The target is UPF0235 protein KDC27_10895, from an Acidobacteriota bacterium.

Target sequence: MGRITLRVQPGAAKRRVAGKVGEEWKIAVTAPPVDGKANQASIELVAAVCGTAKSSVTLIAGATARRKVFEVEGKTPEELEASFRAAGTSLR

Starting nanobody, numbered sequentially like the target: QVQLVETGGGLVQPGGSLRLSCTASGFTFNTYLITWYRQAPGKQRELVAVILSALDEINYTDSVRGRFTISRDNTKNMVYLQMNSLKPEDTAVYYCNVGATSSWGQGTQVTVSS

Here is the predicted structure of the unmutated complex.
């Protein structure tokens, strides 16, 4: 199972994969940063991007931080990176 | 795991058109990233087009932008790649995928030759 570290922007106008901040992908979610709502929205977005069930995605670090680490069952780190590259706006 | 089947390939002259289809059993496309890749002989598999309806995102690699159109029909659980103004450089086996998995189907051959 693979891990990916993401920068998460809660309270955004729309959900998106927002390109990279340094070497890490940034995602935006519309959910506010309260009561785990942004965390759950992030899990759902990761699952959609990676083509897997929400139950296969676990937030393993950074529950209260912008930088969050997700573990995805059944995916390699290379597959995770490729999925975010495909979903991002920079396909070149 | 999810199984995707590609159809619609064929032999076509330069400037011609083809429509590729990607269908699946066991899930709906409406929330997942669906991608088209292609692999030409002797080259690495490359990303061509993506659709992720959950984000209202469609994107293309630069070499096909303006010529290829990805779309979906949720009632038929299908994703399409409309390929117009085909060039010999588009000759490849085309694959669809859910996310960017390492598990690939047989693909559909597209050959553009005069």
């Amino acid at each position: 199972m693979g891990r990916i570290t993401l920068r998460v922007q809660p309270g955004a106008a729309k959900r998106r994969v927002a390109g990279k901040v340094g070497e890490e992908w940034k995602i935006a979610v519309t959910a506010p940063p309260v009561d785990g709502k942004a965390n759950q929205a992030s899990i759902e977005l990761v699952a959609a991007v990676c083509g897997t069930a929400k139950s296969s995605v676990t937030l393993i670090a950074g529950a209260t931080a912008r930088r969050k680490v997700f573990e995805v069952e059944g995916k390699t780190p290379e597959e995770l990176e490729a999925s975010f590259r495909a979903a991002g706006t920079s396909l070149r | 795991q999810v199984q995707l089947v590609e159809t619609g390939g064929g032999l076509v002259q330069p400037g011609g058109s083809l429509r590729l289809s990607c269908t699946a059993s066991g899930f709906t496309f409406n929330t997942y990233l669906i991608t088209w890749y292609r692999q030409a002989p002797g080259k690495q598999r490359e990303l061509v087009a993506v659709i992720l309806s959950a984000l209202d995102e469609i994107n293309y690699t630069d070499s096909v932008r303006g010529r290829f159109t990805i779309s979906r029909d949720n009632t038929k659980n299908m994703v399409y790649l409309q390929m117009n103004s085909l060039k010999p450089e588009d000759t490849a086996v085309y694959y669809c995928n859910v996310g960017a998995t390492s598990s690939w189907g047989q693909g559909t051959q597209v050959t553009v030759s005069s």

All structures, and every verdict that binding rises, falls or holds, are computed rather than measured.

## Variant 1: A100R

A100R on the binder: predicted binding is down against the starting design. In CDR3, A100 rests on the target's helical A82 and makes a backbone hydrogen bond to S83. The arginine variant cannot be placed reliably, so its contacts are unknown. A long, charged side chain may be too much to fit against this helix.

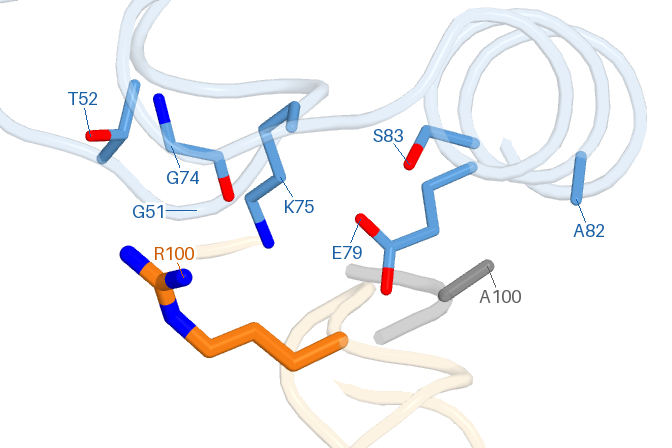
A100R laid onto the earlier design's pose near target E79, A82 and S83, with the old side chain gray, the new one orange and target residues blue. Dashes in these pictures mark polar contacts in a single prediction; the discussion ignores those that don't recur across predictions.

## Variant 2: L33N and T101D

Where L33N and T101D are made, predicted affinity slips. L33, in CDR1, forms a backbone-to-backbone hydrogen bond with target A48 and packs against V49 and A87, while CDR3's T101 only grazes target K75 and E79. No dependable pose emerges. Asparagine may suit the nonpolar patch poorly, or aspartate may repel E79, but the pair cannot be separated.

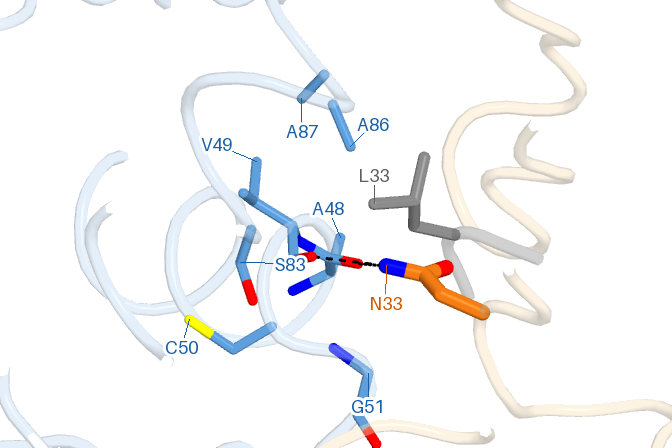
L33N near target A48, V49 and A87.

## Variant 3: L52Q

If L52Q were made, binding would probably be compromised. This CDR2 leucine only brushes target A48, V49 and A87, yet with glutamine the binder's placement becomes uncertain. Such light contacts explain little, though a polar amide may be unwelcome beside three nonpolar residues.

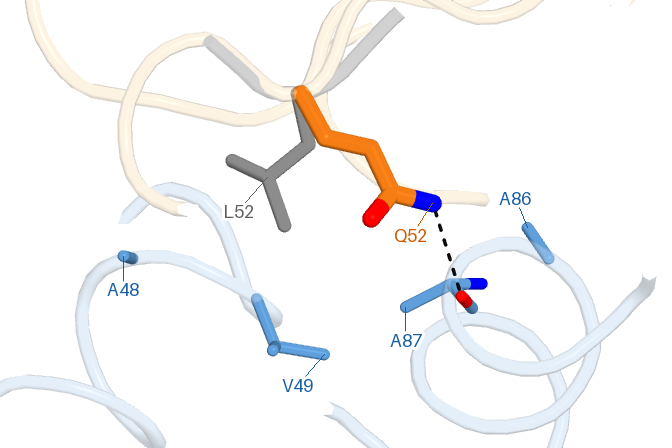
L52Q near target A48, V49 and A87.

## Variant 4: A100V

A100V on the binder: predicted binding is about level. Valine keeps alanine's contact with target A82 and its backbone hydrogen bond to S83, and adds packing on S83. The site seems to tolerate a little more bulk without rewarding it. The starting sequence remains the working design.

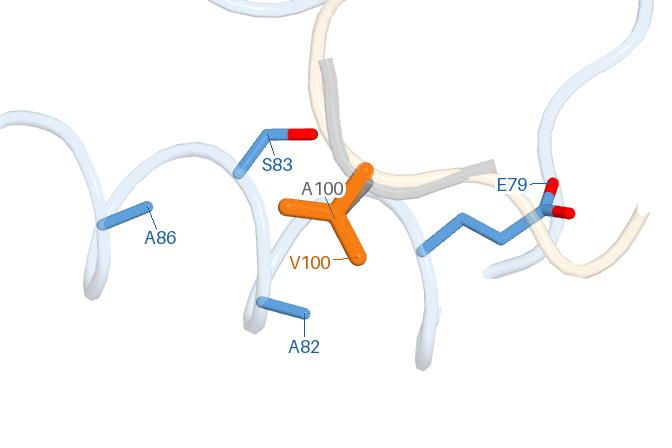
A100V beside target A82 and S83.

## Variant 5: Y32W and L33I

With Y32W and L33I together, modelled affinity drops. In CDR1, Y32 lies against the target's loop residue G51, next to L33's contacts with A48, V49 and A87. The variant has no trustworthy pose. Either the larger ring or the reshaped aliphatic side chain could be responsible.

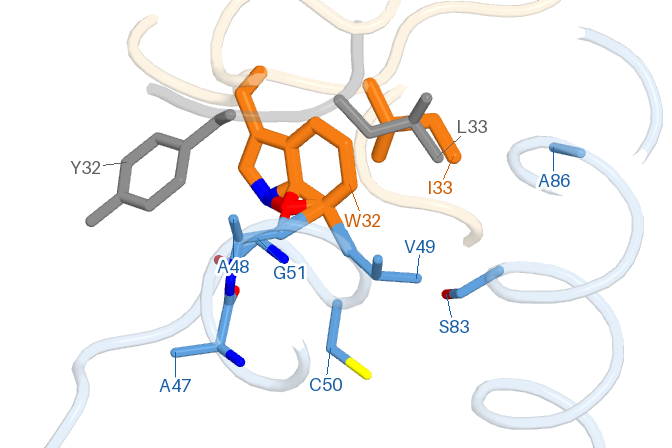
Y32W and L33I near target A48, V49 and G51.

## Variant 6: L33I

If L33I were made alone, binding would probably weaken, and again the complex is not modelled with confidence. This mutation is enough to do harm, so the effect of Y32W stays unknown. Isoleucine matches leucine in size and hydrophobicity but branches closer to the backbone, suggesting that shape matters against target V49 and A87.

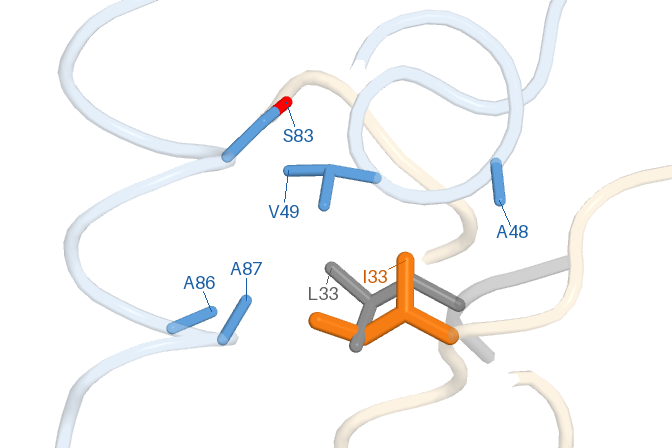
L33I near target A48, V49 and A87.

## Variant 7: L55V

L55V on the binder: predicted binding is up. Valine at this CDR2 position packs against the same target residues as leucine: R15, R16 and the helical L45. The contacts do not explain the gain, although a shorter, less flexible side chain may settle there more easily. L55V enters the working design.

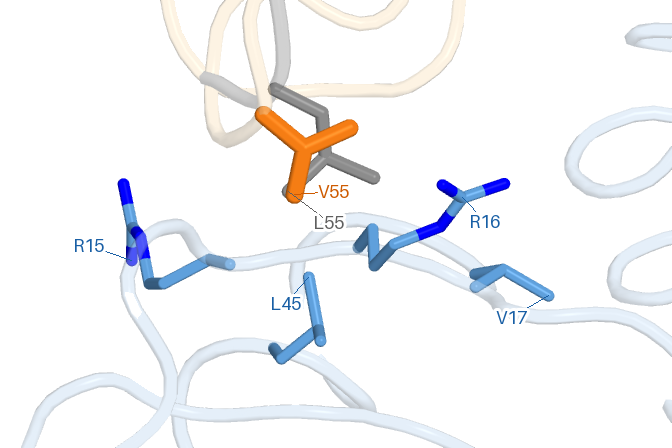
L55V beside target R15, R16 and L45.

## Variant 8: L33F

Where L33F is made, expected affinity falls below that of the working design. The model finds no convincing arrangement for the complex. Phenylalanine is still hydrophobic, but its broad, rigid ring may not fit where leucine meets target V49 and A87.

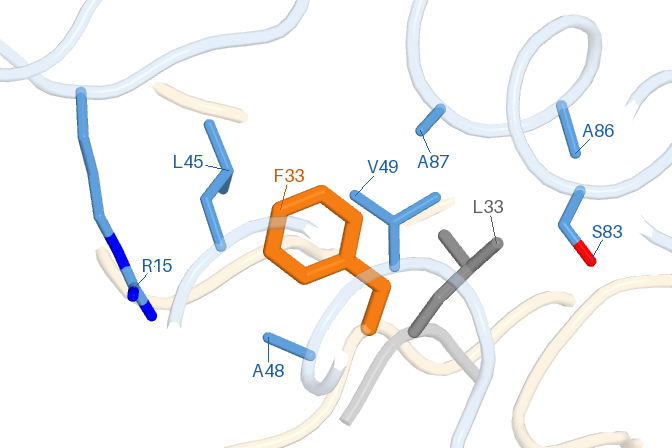
L33F near target A48, V49 and A87.

## Variant 9: L33K

If L33K were made, binding would probably be badly compromised. The pose is unresolved, but lysine would bring a charge to the nonpolar surface of target V49 and A87. Burying it without a partner is a plausible cost.

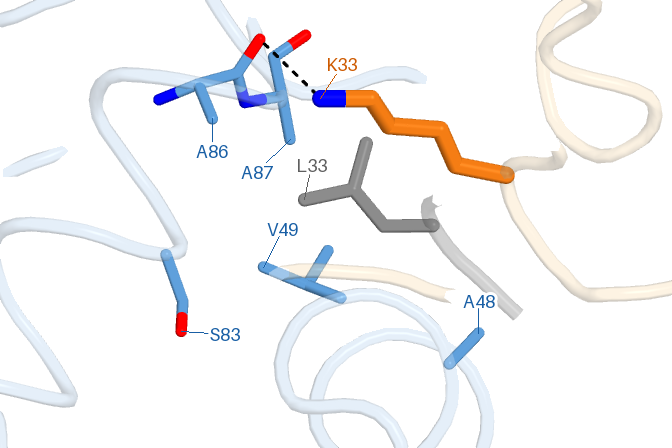
L33K near target A48, V49 and A87.

## Variant 10: L33I with V55 present

L33I on the working design, which now carries V55: predicted binding is sharply down, with no reliable pose. The CDR2 improvement does not rescue isoleucine, reinforcing the inference that the surface around target V49 and A87 prefers leucine's shape.

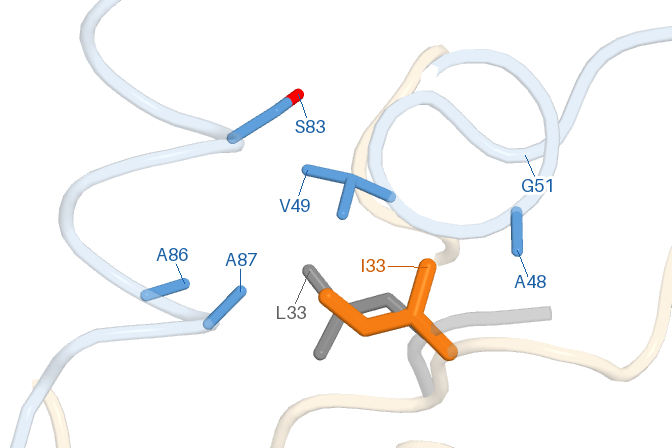
L33I near target V49, S83 and A87.

## Variant 11: A100P

Where A100P is made, predicted affinity plunges. In the working design, A100 packs on target A82 and S83 and hydrogen bonds to S83 through its backbone. Proline lacks a backbone NH and restricts the loop's geometry, either of which could disturb this approach to the helix. The pose is too uncertain to tell.

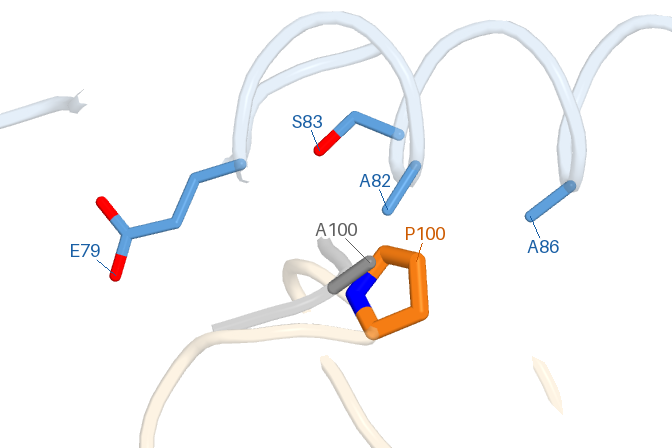
A100P near target A82 and S83.

## Variant 12: T31I

If T31I were made, binding would probably be much the same. Threonine and isoleucine alike make only glancing contact with target A48, so extra hydrophobicity at this edge of CDR1 apparently has little to work with. The working design keeps T31.

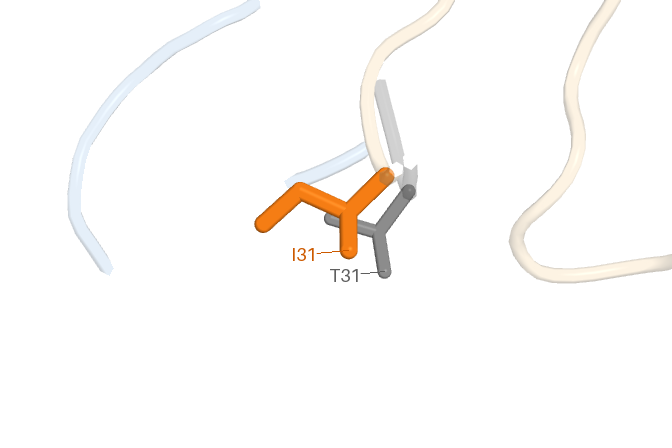
T31I, with no target residue close enough to be drawn.

## Variant 13: A100G and T101S

A100G with T101S on the binder: predicted binding is up. Glycine gives up alanine's packing and hydrogen bond, merely skimming target E79, A82 and S83. Serine stays lightly in touch with target E79 but leaves K75.

Elsewhere, binder G99 takes over the backbone hydrogen bond to target S83. Binder L52 gains packing on V49 and binder N59 a hydrogen bond to the T89 backbone, while binder V98 loses its contact with G51. A smaller, more flexible CDR3 may let the nanobody seat better, though neither mutation can be credited alone. Both are carried forward.

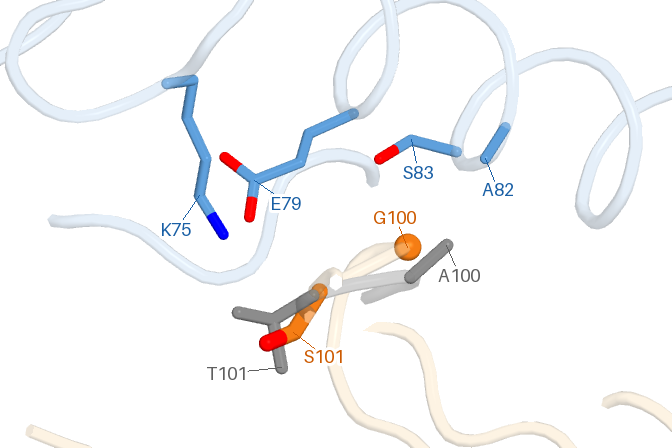
A100G and T101S near target E79, A82 and S83.

## Variant 14: E57K

Where E57K is made, predicted affinity climbs steeply. The CDR2 glutamate forms a salt bridge with target R15, whereas lysine packs on target A87 and hydrogen bonds to its backbone. Binder A54 also gains a backbone hydrogen bond to R15 and binder V55 gains packing on R16 and L45, while binder L52 loses its packing on V49.

Lysine's amine suits the carbonyls typically exposed at a helix end, and giving up the salt bridge may free CDR2 to sit more closely. An ion pair is not always a position's best use. K57 joins the working design.

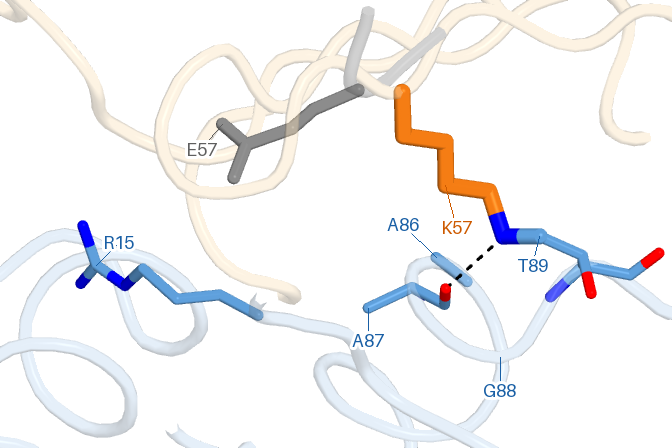
E57K near target R15 and A87.

## Variant 15: Y32V and L33Y

If Y32V and L33Y were made, binding would probably suffer severely. Binder Y32 now covers target G51 and T52, and binder L33 packs on V49, S83 and A87 while keeping its backbone bond to A48. No credible pose results. Lost ring contact at 32 and crowding at 33 are both possible causes, the latter in keeping with L33F.

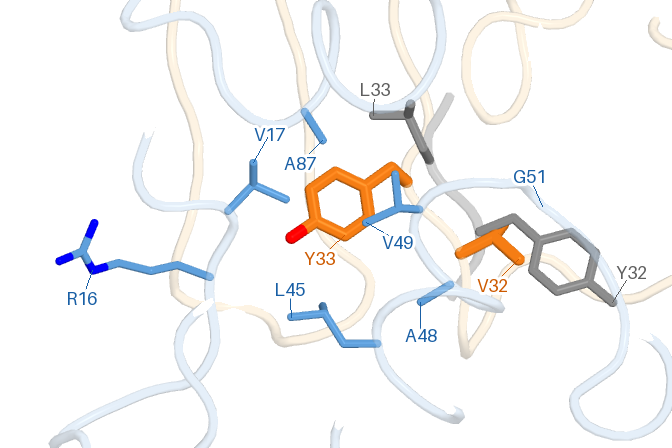
Y32V and L33Y near target A48, V49, G51 and A87.

## Variant 16: L33V

L33V on the binder: predicted binding is far below the working design's, and the placement is doubtful. Valine branches early like isoleucine and may be too short to span target V49, S83 and A87. Smaller, larger and equal-sized hydrophobic replacements all fare worse, which points to a close fit for leucine.

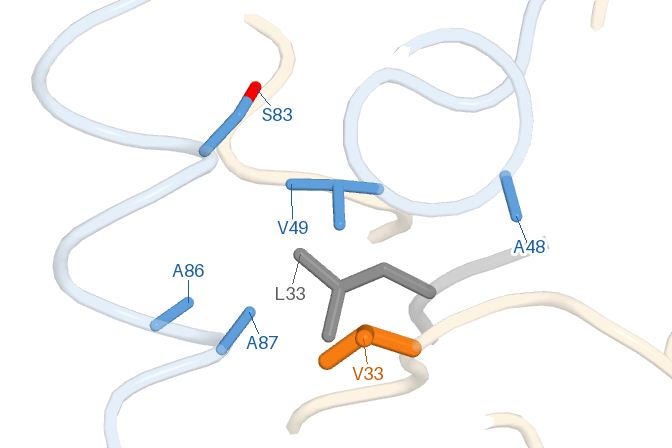
L33V near target V49, S83 and A87.

## Variant 17: N59D

Where N59D is made, modelled affinity rises. At this stage, CDR2's N59 simply packs on L91 in the target's C-terminal tail. Aspartate keeps that contact and adds a hydrogen bond to the L91 backbone, plausibly because a carboxylate is a strong acceptor for an exposed NH. Binder T61 also gains packing on L91, while binder G99 loses its bond to target S83. The mutation is kept.

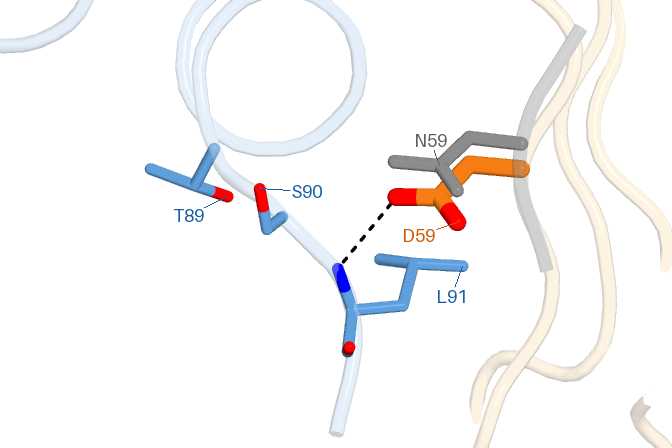
N59D beside target T89, S90 and L91.

## What the target wants

The best design combines L55V, E57K, N59D, A100G and T101S. Its predicted binding is far better than the starting design's, and its interface is modelled with confidence.

Final sequence: QVQLVETGGGLVQPGGSLRLSCTASGFTFNTYLITWYRQAPGKQRELVAVILSAVDKIDYTDSVRGRFTISRDNTKNMVYLQMNSLKPEDTAVYYCNVGGSSSWGQGTQVTVSS

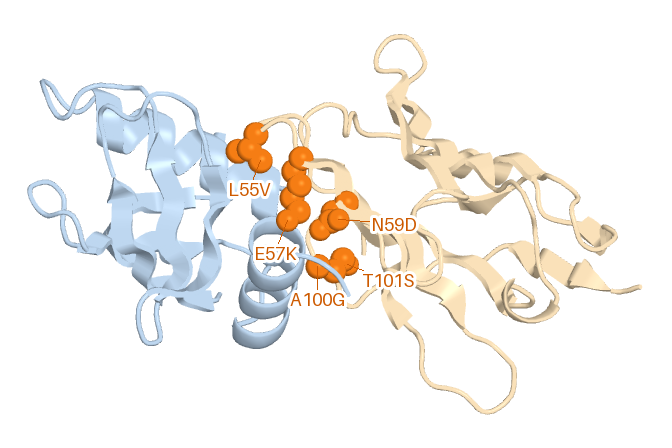
The final complex, target pale blue and binder pale orange, with side chains that differ from the start as orange spheres.

The predictions favor leucine at binder position 33, packed on target V49, S83 and A87 with a backbone bond to A48. Beside it, binder Y32 covers target G51 and T52, although it is never varied alone. In CDR2, they favor leucine over glutamine at 52, next to target A48, and a compact valine at 55 against R15, R16 and L45, with binder A54 bonding to R15 through its backbone.

Toward the target's C-terminus, the preference is for side chains that hydrogen bond to exposed backbone: lysine at binder 57 for A87 and T89, and aspartate at 59 for L91. Binder L47, V50, T61, D62 and R65 also engage target L91 or R92, but are untested. In CDR3, the small pair G100 and S101 is favored, with binder S102 hydrogen bonding to target E79.

The predictions argue against replacing binder L33, even conservatively, against arginine or proline at 100, and against keeping glutamate at 57 merely for its salt bridge. Added hydrophobic bulk from T31I or A100V brings no expected gain.